# Editing a minibinder against a peptidase S24/S26A/S26B/S26C domain-containing protein

The target is a peptidase S24/S26A/S26B/S26C domain-containing protein from the Bacteroidota/Chlorobiota group.

Target sequence: MQRIEIISNDVIQDGEIVLPIYTMSVSAGPPLPTSEEIDEEIDLNSFLVQHPNSTFFAKVVGNAMNFEGIKDGDLLVVDSYCKPENNKFILVQINHNLAIRRFRIFEDIEYIETPAGQYLPITDAFFDTLDFVGVITHLIHSY

Starting binder sequence: MPYSESDLGSRENFERFARFAIREARRAGNRFAVRILEHRLRRRGYRNPIRVFVLRRFYRHFERRRLAARQ

Predicted starting complex, target first:
């Protein structure tokens, strides 16, 4: 049994912490040629949050989406303004419960994919039973 | 002077801000947002807390852009 809990705090950006990103290859087998260089520097807030005022965090509770790599305790970065793209996950509300669904585009028709793999076309009538909440832009998995 | 206290739970405020967000989303080419917002206007979205929450996020997004462009 899985549910999604919105963490109701706004995204707070009260300082800049800039850290280097290193590009390197890691091999579990024989050594591979690698390139170690500073590719760019990041502030994690700027990296994760494109639209601070339309972005919020949500917590995954339970493991129903484990087959998609979304596990209990995962943190979702959700952008309510961002338009969904093909194959992205979206946060939706169905009967007052938040759920994660995959967004699909096929022949210019927009669909959501159910957990059972069915494609349900997104029509005006569809929005009578389902509300779009935002696009899930990042998943943060902590070990 | 920005909007300081927006009660988007009232019908008048919700509809006013939703129409503003539709205009801005259309200008930005976000057709998906336009569809969602127009549906919520037709369905009296102000009574659904999640719809109000999402509209507030849209409003804050566009208000920040308006204030930045005021200069």
């Amino acid at each position: 049994m899985q549910r999604i809990e919105i963490i109701s705090n706004d995204v707070i950006q009260d300082g800049e912490i800039v850290l280097p990103i290193y590009t390197m290859s890691v091999s579990a087998g024989p050594p591979l040629p690698t390139s170690e260089e500073i590719d760019e520097e990041i502030d994690l807030n700027s990296f994760l949050v494109q639209h601070p005022n339309s972005t919020f965090f949500a917590k995954v509770v339970g493991n129903a989406m484990n087959f998609e790599g979304i596990k209990d305790g995962d943190l979702l970065v959700v952008d309510s303004y961002c338009k969904p793209e093909n194959n992205k996950f979206i946060l939706v509300q169905i009967n007052h419960n938040l759920a994660i669904r995959r967004f699909r585009i096929f022949e210019d028709i927009e669909y959501i994919e159910t957990p059972a793999g069915q494609y349900l076309p997104i029509t005006d009538a569809f929005f009578d039973t389902l509300d779009f909440v935002g696009v899930i832009t990042h998943l943060i998995h902590s070990y | 002077m920005p909007y300081s206290e927006s009660d988007l739970g009232s019908r008048e405020n919700f509809e006013r801000f939703a129409r503003f967000a539709i205009r801005e989303a259309r200008r930005a080419g976000n057709r998906f947002a336009v569809r969602i917002l127009e549906h919520r206007l037709r369905r009296r979205g102000y009574r659904n807390p999640i719809r109000v929450f999402v509209l507030r996020r849209f409003y804050r997004h566009f208000e920040r852009r308006r204030l930045a462009a005021r200069q």

All structures and binding effects here are model predictions, and experiments might show otherwise.

## F53D and R64Y

Both edits fall in the binder's helix 4, where F53 rests against the target's I6 and F56, and R64 touches the target's N53.

The mutant underperforms the starting design in silico and cannot be placed reliably on the target. Putting a charged aspartate against two hydrophobic side chains is a plausible cause, though R64Y may contribute. The starting design stays.

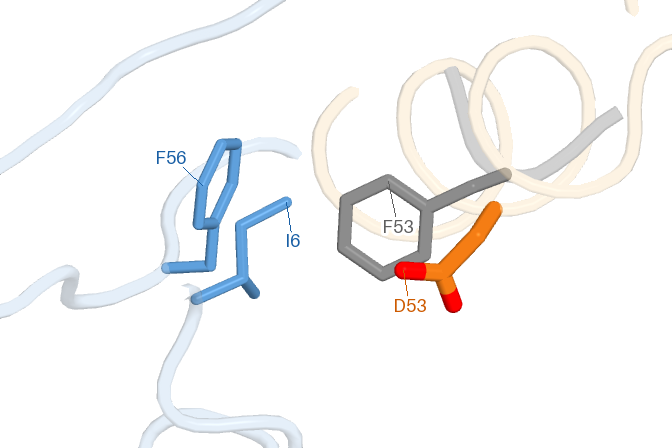
F53D, laid onto the earlier design's pose beside target I6 and F56, with the old side chain in gray, the new one in orange and target residues in blue. Throughout, dashed lines are the polar contacts of just the one model drawn; the text follows the consensus of the predictions, so the two can differ.

## R57N

Binder R57, in helix 4, forms a salt bridge with target D10, hydrogen-bonds to the backbone of N53 and T55, and lies against S54 and S80.

Asparagine here is predicted to improve binding. It keeps both serine contacts and adds a hydrogen bond to S80, while binder R56 picks up the salt bridge to target D10 and bonds to the backbone of N9. A short polar side chain seems to suit these serines, especially with a neighbor covering the acid. R57N is carried forward.

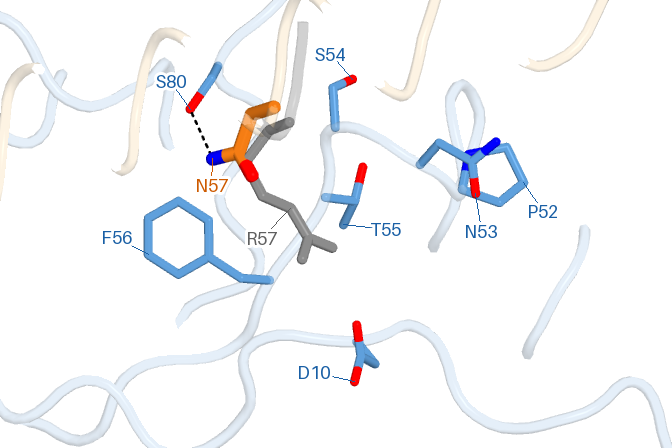
R57N among target D10, N53, S54, T55 and S80.

## R35D and N57Y

In helix 3, binder R35 pairs with target E110 and hydrogen-bonds to the backbone of I122. Binder N57 sits against the target's S54 and S80.

This mutant underperforms the best design so far by a wide margin in silico, and no reliable bound arrangement emerges. Aspartate could be repelled by E110, and tyrosine may crowd the serines. Neither edit is kept.

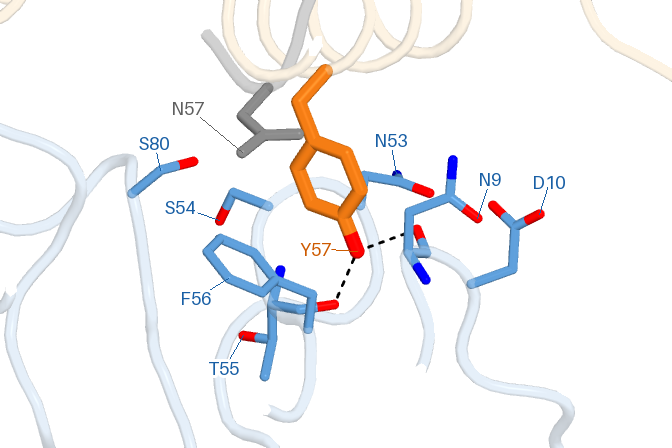
N57Y with nearby target residues, including N53, S54, F56 and S80.

## F32W and H39K

Both positions are in binder helix 3. F32 contacts target P84 and F132, while H39 leans on F127 and hydrogen-bonds to D128.

In silico, the pair outperforms the best design so far. W32 keeps the old contacts and also reaches target K83, F103 and F127, suggesting that the larger ring fills this mostly hydrophobic patch more completely. K39 stays against target F127 and bonds to the backbone of D124. Either could account for the gain, and both are kept.

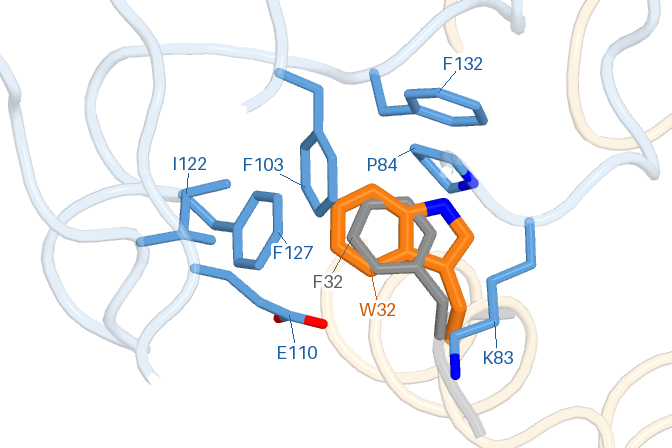
F32W among target K83, P84, F103, F127 and F132.

## E5R and N48L

Binder E5, in helix 1, has no lasting contact with the target. N48, in the loop before helix 4, hydrogen-bonds to target Q93.

These edits are predicted to impair binding, and neither new residue settles against the target. Leucine's side chain cannot make the bond to Q93, which may explain the loss, although the charge reversal at position 5 could act indirectly. Both are dropped.

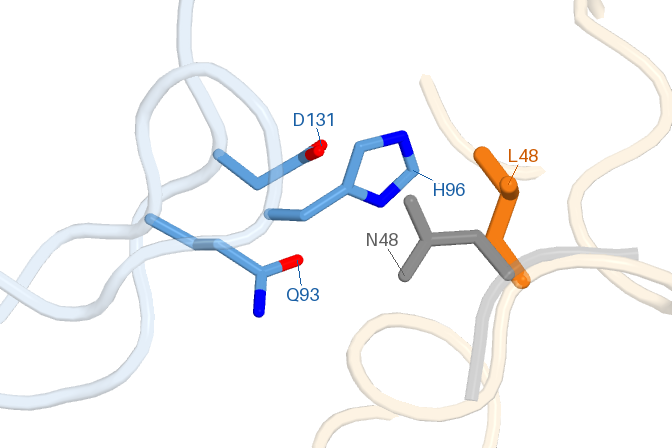
N48L near target Q93, H96 and D131.

## W32R and R65L

Binder W32 spans the target's patch of K83, P84, F103, F127 and F132. R65, in helix 4, only grazes target Y81.

Binding is predicted to be severely impaired, and the binder's placement becomes uncertain. W32R is the likelier culprit, since it replaces a broad aromatic surface with a charged group in largely nonpolar surroundings. The mutant is discarded.

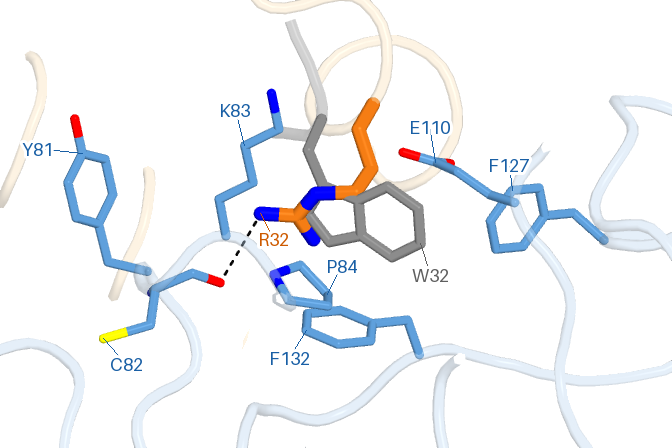
W32R near target K83, P84, F127 and F132.

## W32Y and R43M

Here the binder's W32, with its aromatic contacts, changes together with R43 in the same helix. R43 hydrogen-bonds to the backbone of target F127, touches D128 and forms a salt bridge with D131.

The mutant underperforms heavily in silico. Y32 touches target K83 and P84 but none of the phenylalanines, and M43 keeps only the D128 contact. Tyrosine's smaller, hydroxyl-tipped ring may fit the patch poorly, and methionine cannot pair with an acid. The best design so far stands.

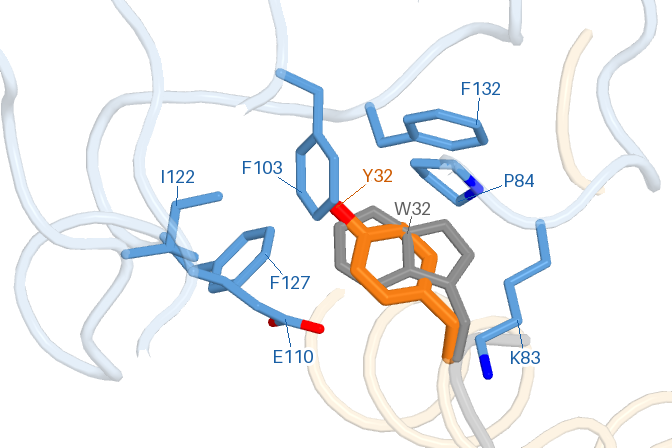
W32Y with target K83, P84, F103, F127 and F132.

## I36Y

Binder I36, in helix 3, nestles against target F127 and F132.

Tyrosine is predicted to impair binding, even though it keeps those contacts, reaches target D131 and hydrogen-bonds to the backbone of F132. Its neighbors rearrange: binder R40 trades its own bond to F132 for others, and R43 loses its bond to F127. The ring may be too bulky for this spot, so I36 stays.

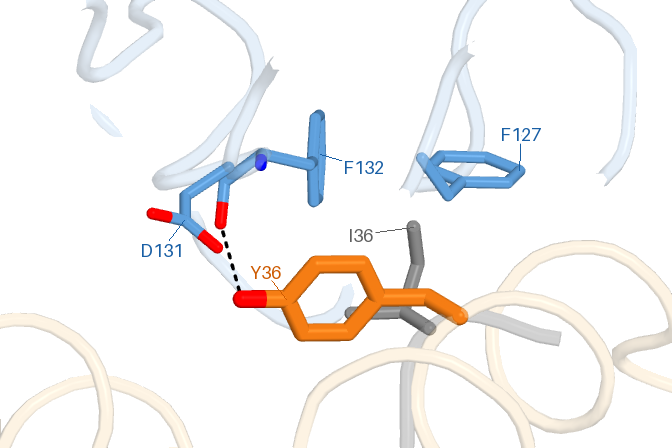
I36Y beside target F127, D131 and F132.

## R43L and N57M

Binder R43 holds target D131 and the backbone of F127, and touches D128. Binder N57 hydrogen-bonds to target S80 and contacts S54.

Together, the edits underperform the best design so far in silico. L43 retains only the D128 contact, and M57 touches target N9 and both serines without a hydrogen bond. Binder K39 gains backbone bonds, but these apparently do not offset putting nonpolar side chains at two polar sites. Neither edit is retained.

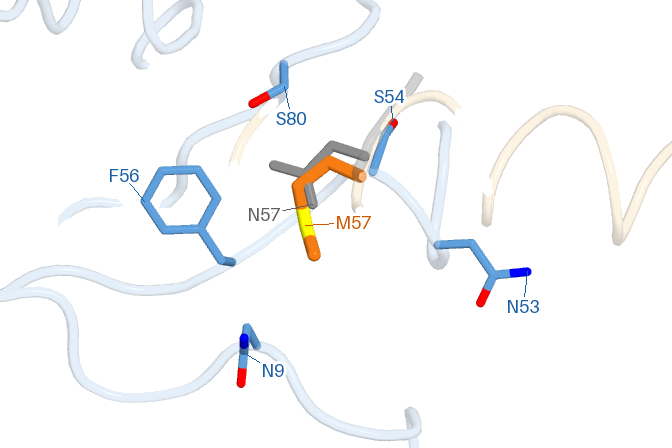
N57M among target N9, N53, S54, F56 and S80.

## I50Y and H61R

In binder helix 4, I50 sits against target Q93, L98 and V133, and H61 against target H51 and Y81.

The prediction is a large impairment of binding. Y50 loses target V133 and reaches I6, while R61 keeps its partners and adds S54. Binder R56 and R60 also lose polar bonds to the target's N9, D10 and N53. The larger side chains may disturb how the helix sits, and both are rejected.

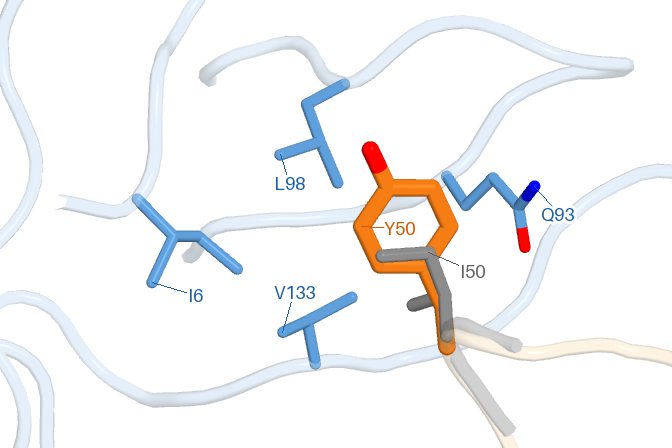
I50Y with target I6, Q93, L98 and V133.

## R35I and R56K

Binder R35 engages target E110 and the backbone of I122. Binder R56, in helix 4, pairs with target D10 and bonds to the backbone of N9.

This combination underperforms in silico. I35 merely brushes target F127 and K56 brushes N9, so the polar bonds at both positions disappear. Isoleucine has neither arginine's reach nor its charge, which may matter, but the two effects cannot be separated. The design remains as it was.

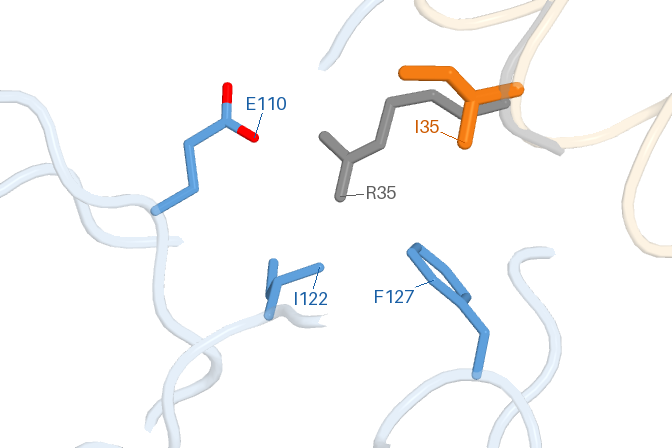
R35I near target E110, I122 and F127.

## I36Y and R43L

This mutant changes binder I36, which lies on target F127 and F132, along with R43, which bonds to target D131 and the F127 backbone.

Binding is predicted to be impaired. Y36 again bonds to the backbone of target F132, L43 touches only D128, and binder R40 shifts to F127, L130 and D131. Since I36Y also underperforms alone, this says little about leucine, except that it does not rescue the tyrosine. Both are left behind.

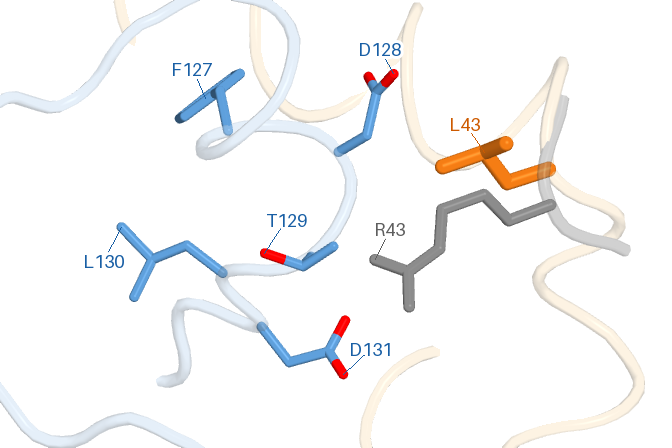
R43L beside the target stretch from F127 to D131.

## K39L, R43H and R51H

Binder K39 bonds to the backbone of target D124 and lies on F127. Binder R43 and R51, from helices 3 and 4, both form salt bridges with target D131.

The triple mutant underperforms in silico. L39 and H43 touch target F127 and the binder's new H51 touches D131, all without polar bonds. The binder shifts position, and its W32 loses target F103. Removing so much positive charge beside an acidic stretch probably loosens the fit. None of the edits is kept.

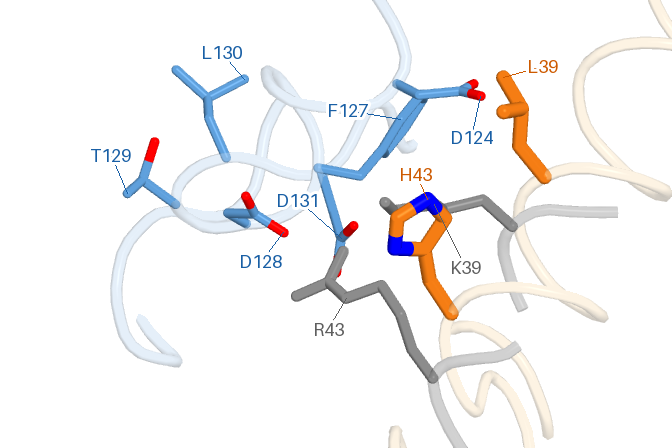
R43H and K39L near target D124, F127, D128 and D131.

## R40F, I50V and R56L

Binder R40, in helix 3, hydrogen-bonds to the backbone of target F132. Binder I50 contacts target Q93, L98 and V133, and R56 bonds to N9 and D10.

These edits are predicted to improve binding. F40 lies against target D131, V50 keeps only Q93, and L56 has no lasting partner. Meanwhile, binder K39 gains a salt bridge to target D131 and backbone bonds to F127 and L130. That may help, but R35, R43 and R60 each lose a bond, so the contacts do not fully explain the result. All three edits go forward.

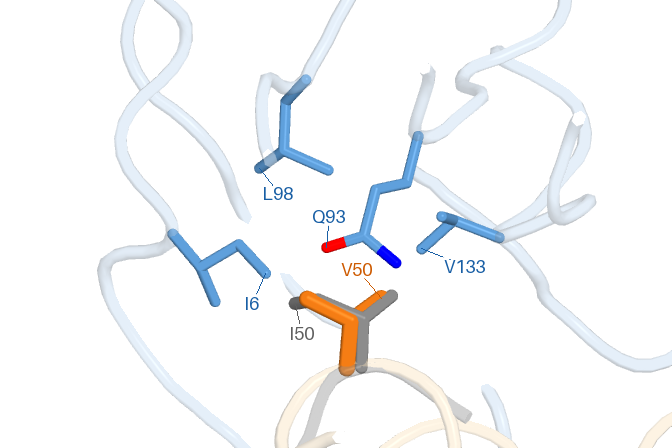
I50V with target I6, Q93, L98 and V133.

## N30Y and R64K

Binder N30, in the loop before helix 3, hydrogen-bonds to the backbone of target Y81. Binder R64 touches target N53.

Predicted binding is essentially unchanged. Y30 lies along target Y81 and K83 and bonds to both backbones, while K64 only skims N53. The added contacts may be worth little, or the two edits may cancel. Neither is adopted.

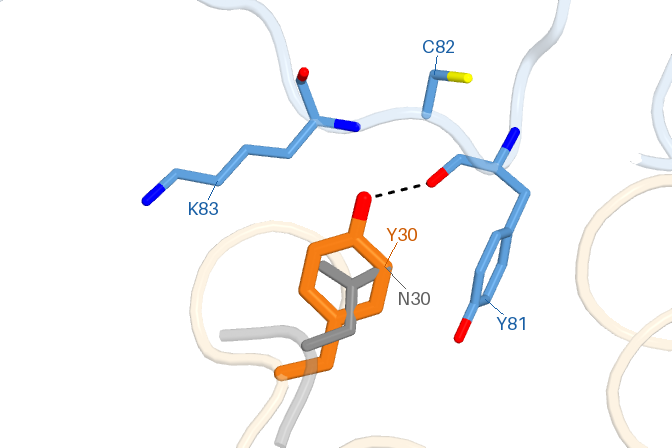
N30Y beside target Y81, C82 and K83.

## I36V and R64A

In the best design so far, binder I36 contacts target F132, and R64 rests on target N53.

With both side chains trimmed, the mutant outperforms that design in silico. V36 keeps the F132 contact, A64 hardly reaches N53, and binder W32 loses its contact with target K83. No added contact explains the gain. A preference for a compact residue at 36 would fit the tyrosine results, but R64A may deserve the credit. Both are carried forward.

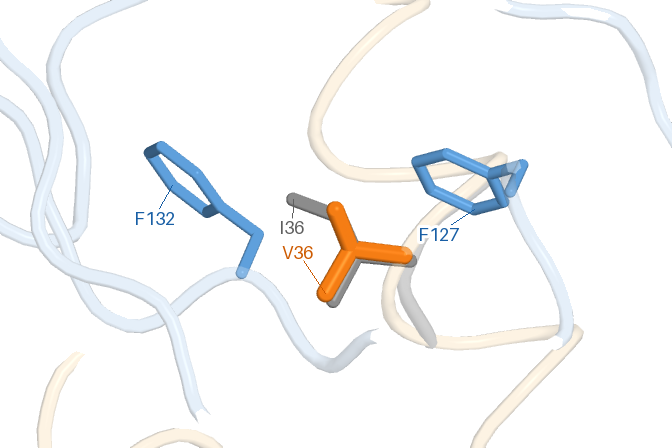
I36V beside target F127 and F132.

## P2F

Binder P2 sits in the N-terminal loop and makes no persistent contact with the target.

The mutant performs about the same in silico. Phenylalanine only glances off target N53, probably too lightly to matter, so proline stays.

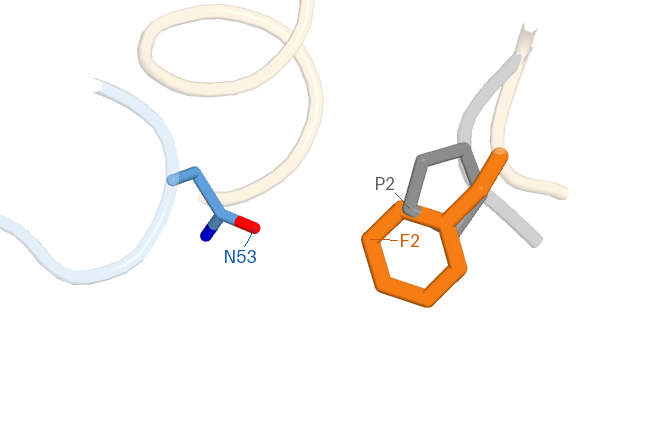
P2F near target N53.

## R35L and R65F

Binder R35 now pairs with target D124, bonds to the backbone of I122 and lies against F127. Binder R65 just reaches target Y81.

This pair is predicted to impair binding. L35 only brushes target F126, and F65 finds no stable partner. Binder K39 also loses its bond to the target's F127 backbone, and R42 loses a salt bridge with D128. As with isoleucine, a short nonpolar residue at 35 seems unable to replace arginine's polar bonds. The edits are not kept.

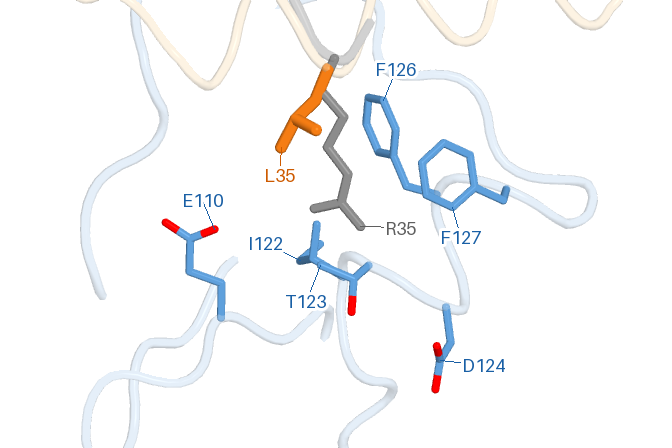
R35L near target I122, D124, F126 and F127.

## N57F and F58A

Binder N57 contacts target S54 and hydrogen-bonds to S80. Its helix 4 neighbor F58 rests on target S80 and Y81.

In silico, the mutant underperforms dramatically. F57 touches target N9 and the stretch from N53 to F56 but leaves S80, and A58 loses hold of the target altogether. Giving up both contacts with S80 and the ring packing on Y81 probably outweighs the new contacts. Both edits are dropped.

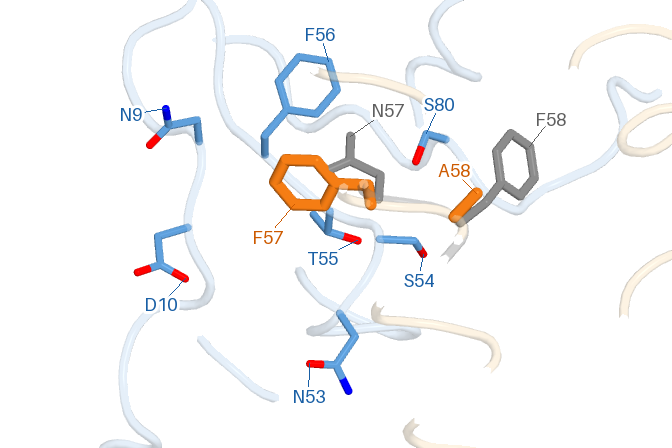
N57F and F58A with target N9, the N53 to F56 stretch and S80.

## The final design

The best design overall carries F32W, I36V, H39K, R40F, I50V, R56L, R57N and R64A. It far outperforms the starting design in silico, and its interface is predicted with confidence.

Final binder sequence: MPYSESDLGSRENFERFARFAIREARRAGNRWAVRVLEKFLRRRGYRNPVRVFVLLNFYRHFEARRLAARQ

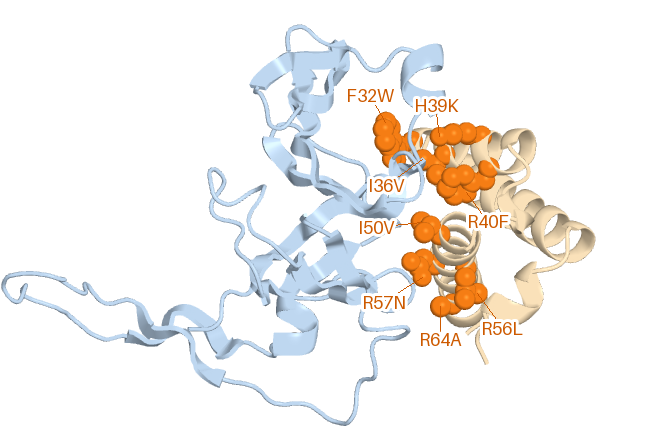
The final complex, with the target in pale blue, the binder in pale orange and side chains that differ from the start as orange spheres.

## What this target wants from a binder

On binder helix 3, the predictions favor a large aromatic anchor, W32, against target P84, F103, F127 and F132, with a compact hydrophobic residue at 36. They also favor long, positively charged side chains around the target's acids: R35 at D124, R42 at D128, and K39 and helix 4's R51 at D131. Every mutant that replaces R35 or R43 underperforms, though always with other edits present.

On helix 4, the clearest preference is for asparagine at 57, bonded to target S80, a gain seen with no other edit. The favored design also keeps binder F53 on target I6 and F56, V54 on V133, and F58, H61 and F62 around Y81. Binder N48 and the small V50 meet target Q93, and R60 pairs with D10.

The predictions argue against tyrosine at binder position 36 and, less directly because the edits were combined, against charge at 32 or 53, tyrosine at 32 or 50, bulky nonpolar or aromatic residues at 57, and alanine at 58. Extra contacts alone do not ensure better predicted binding, and the favored side chains are those whose size and polarity suit their part of the target.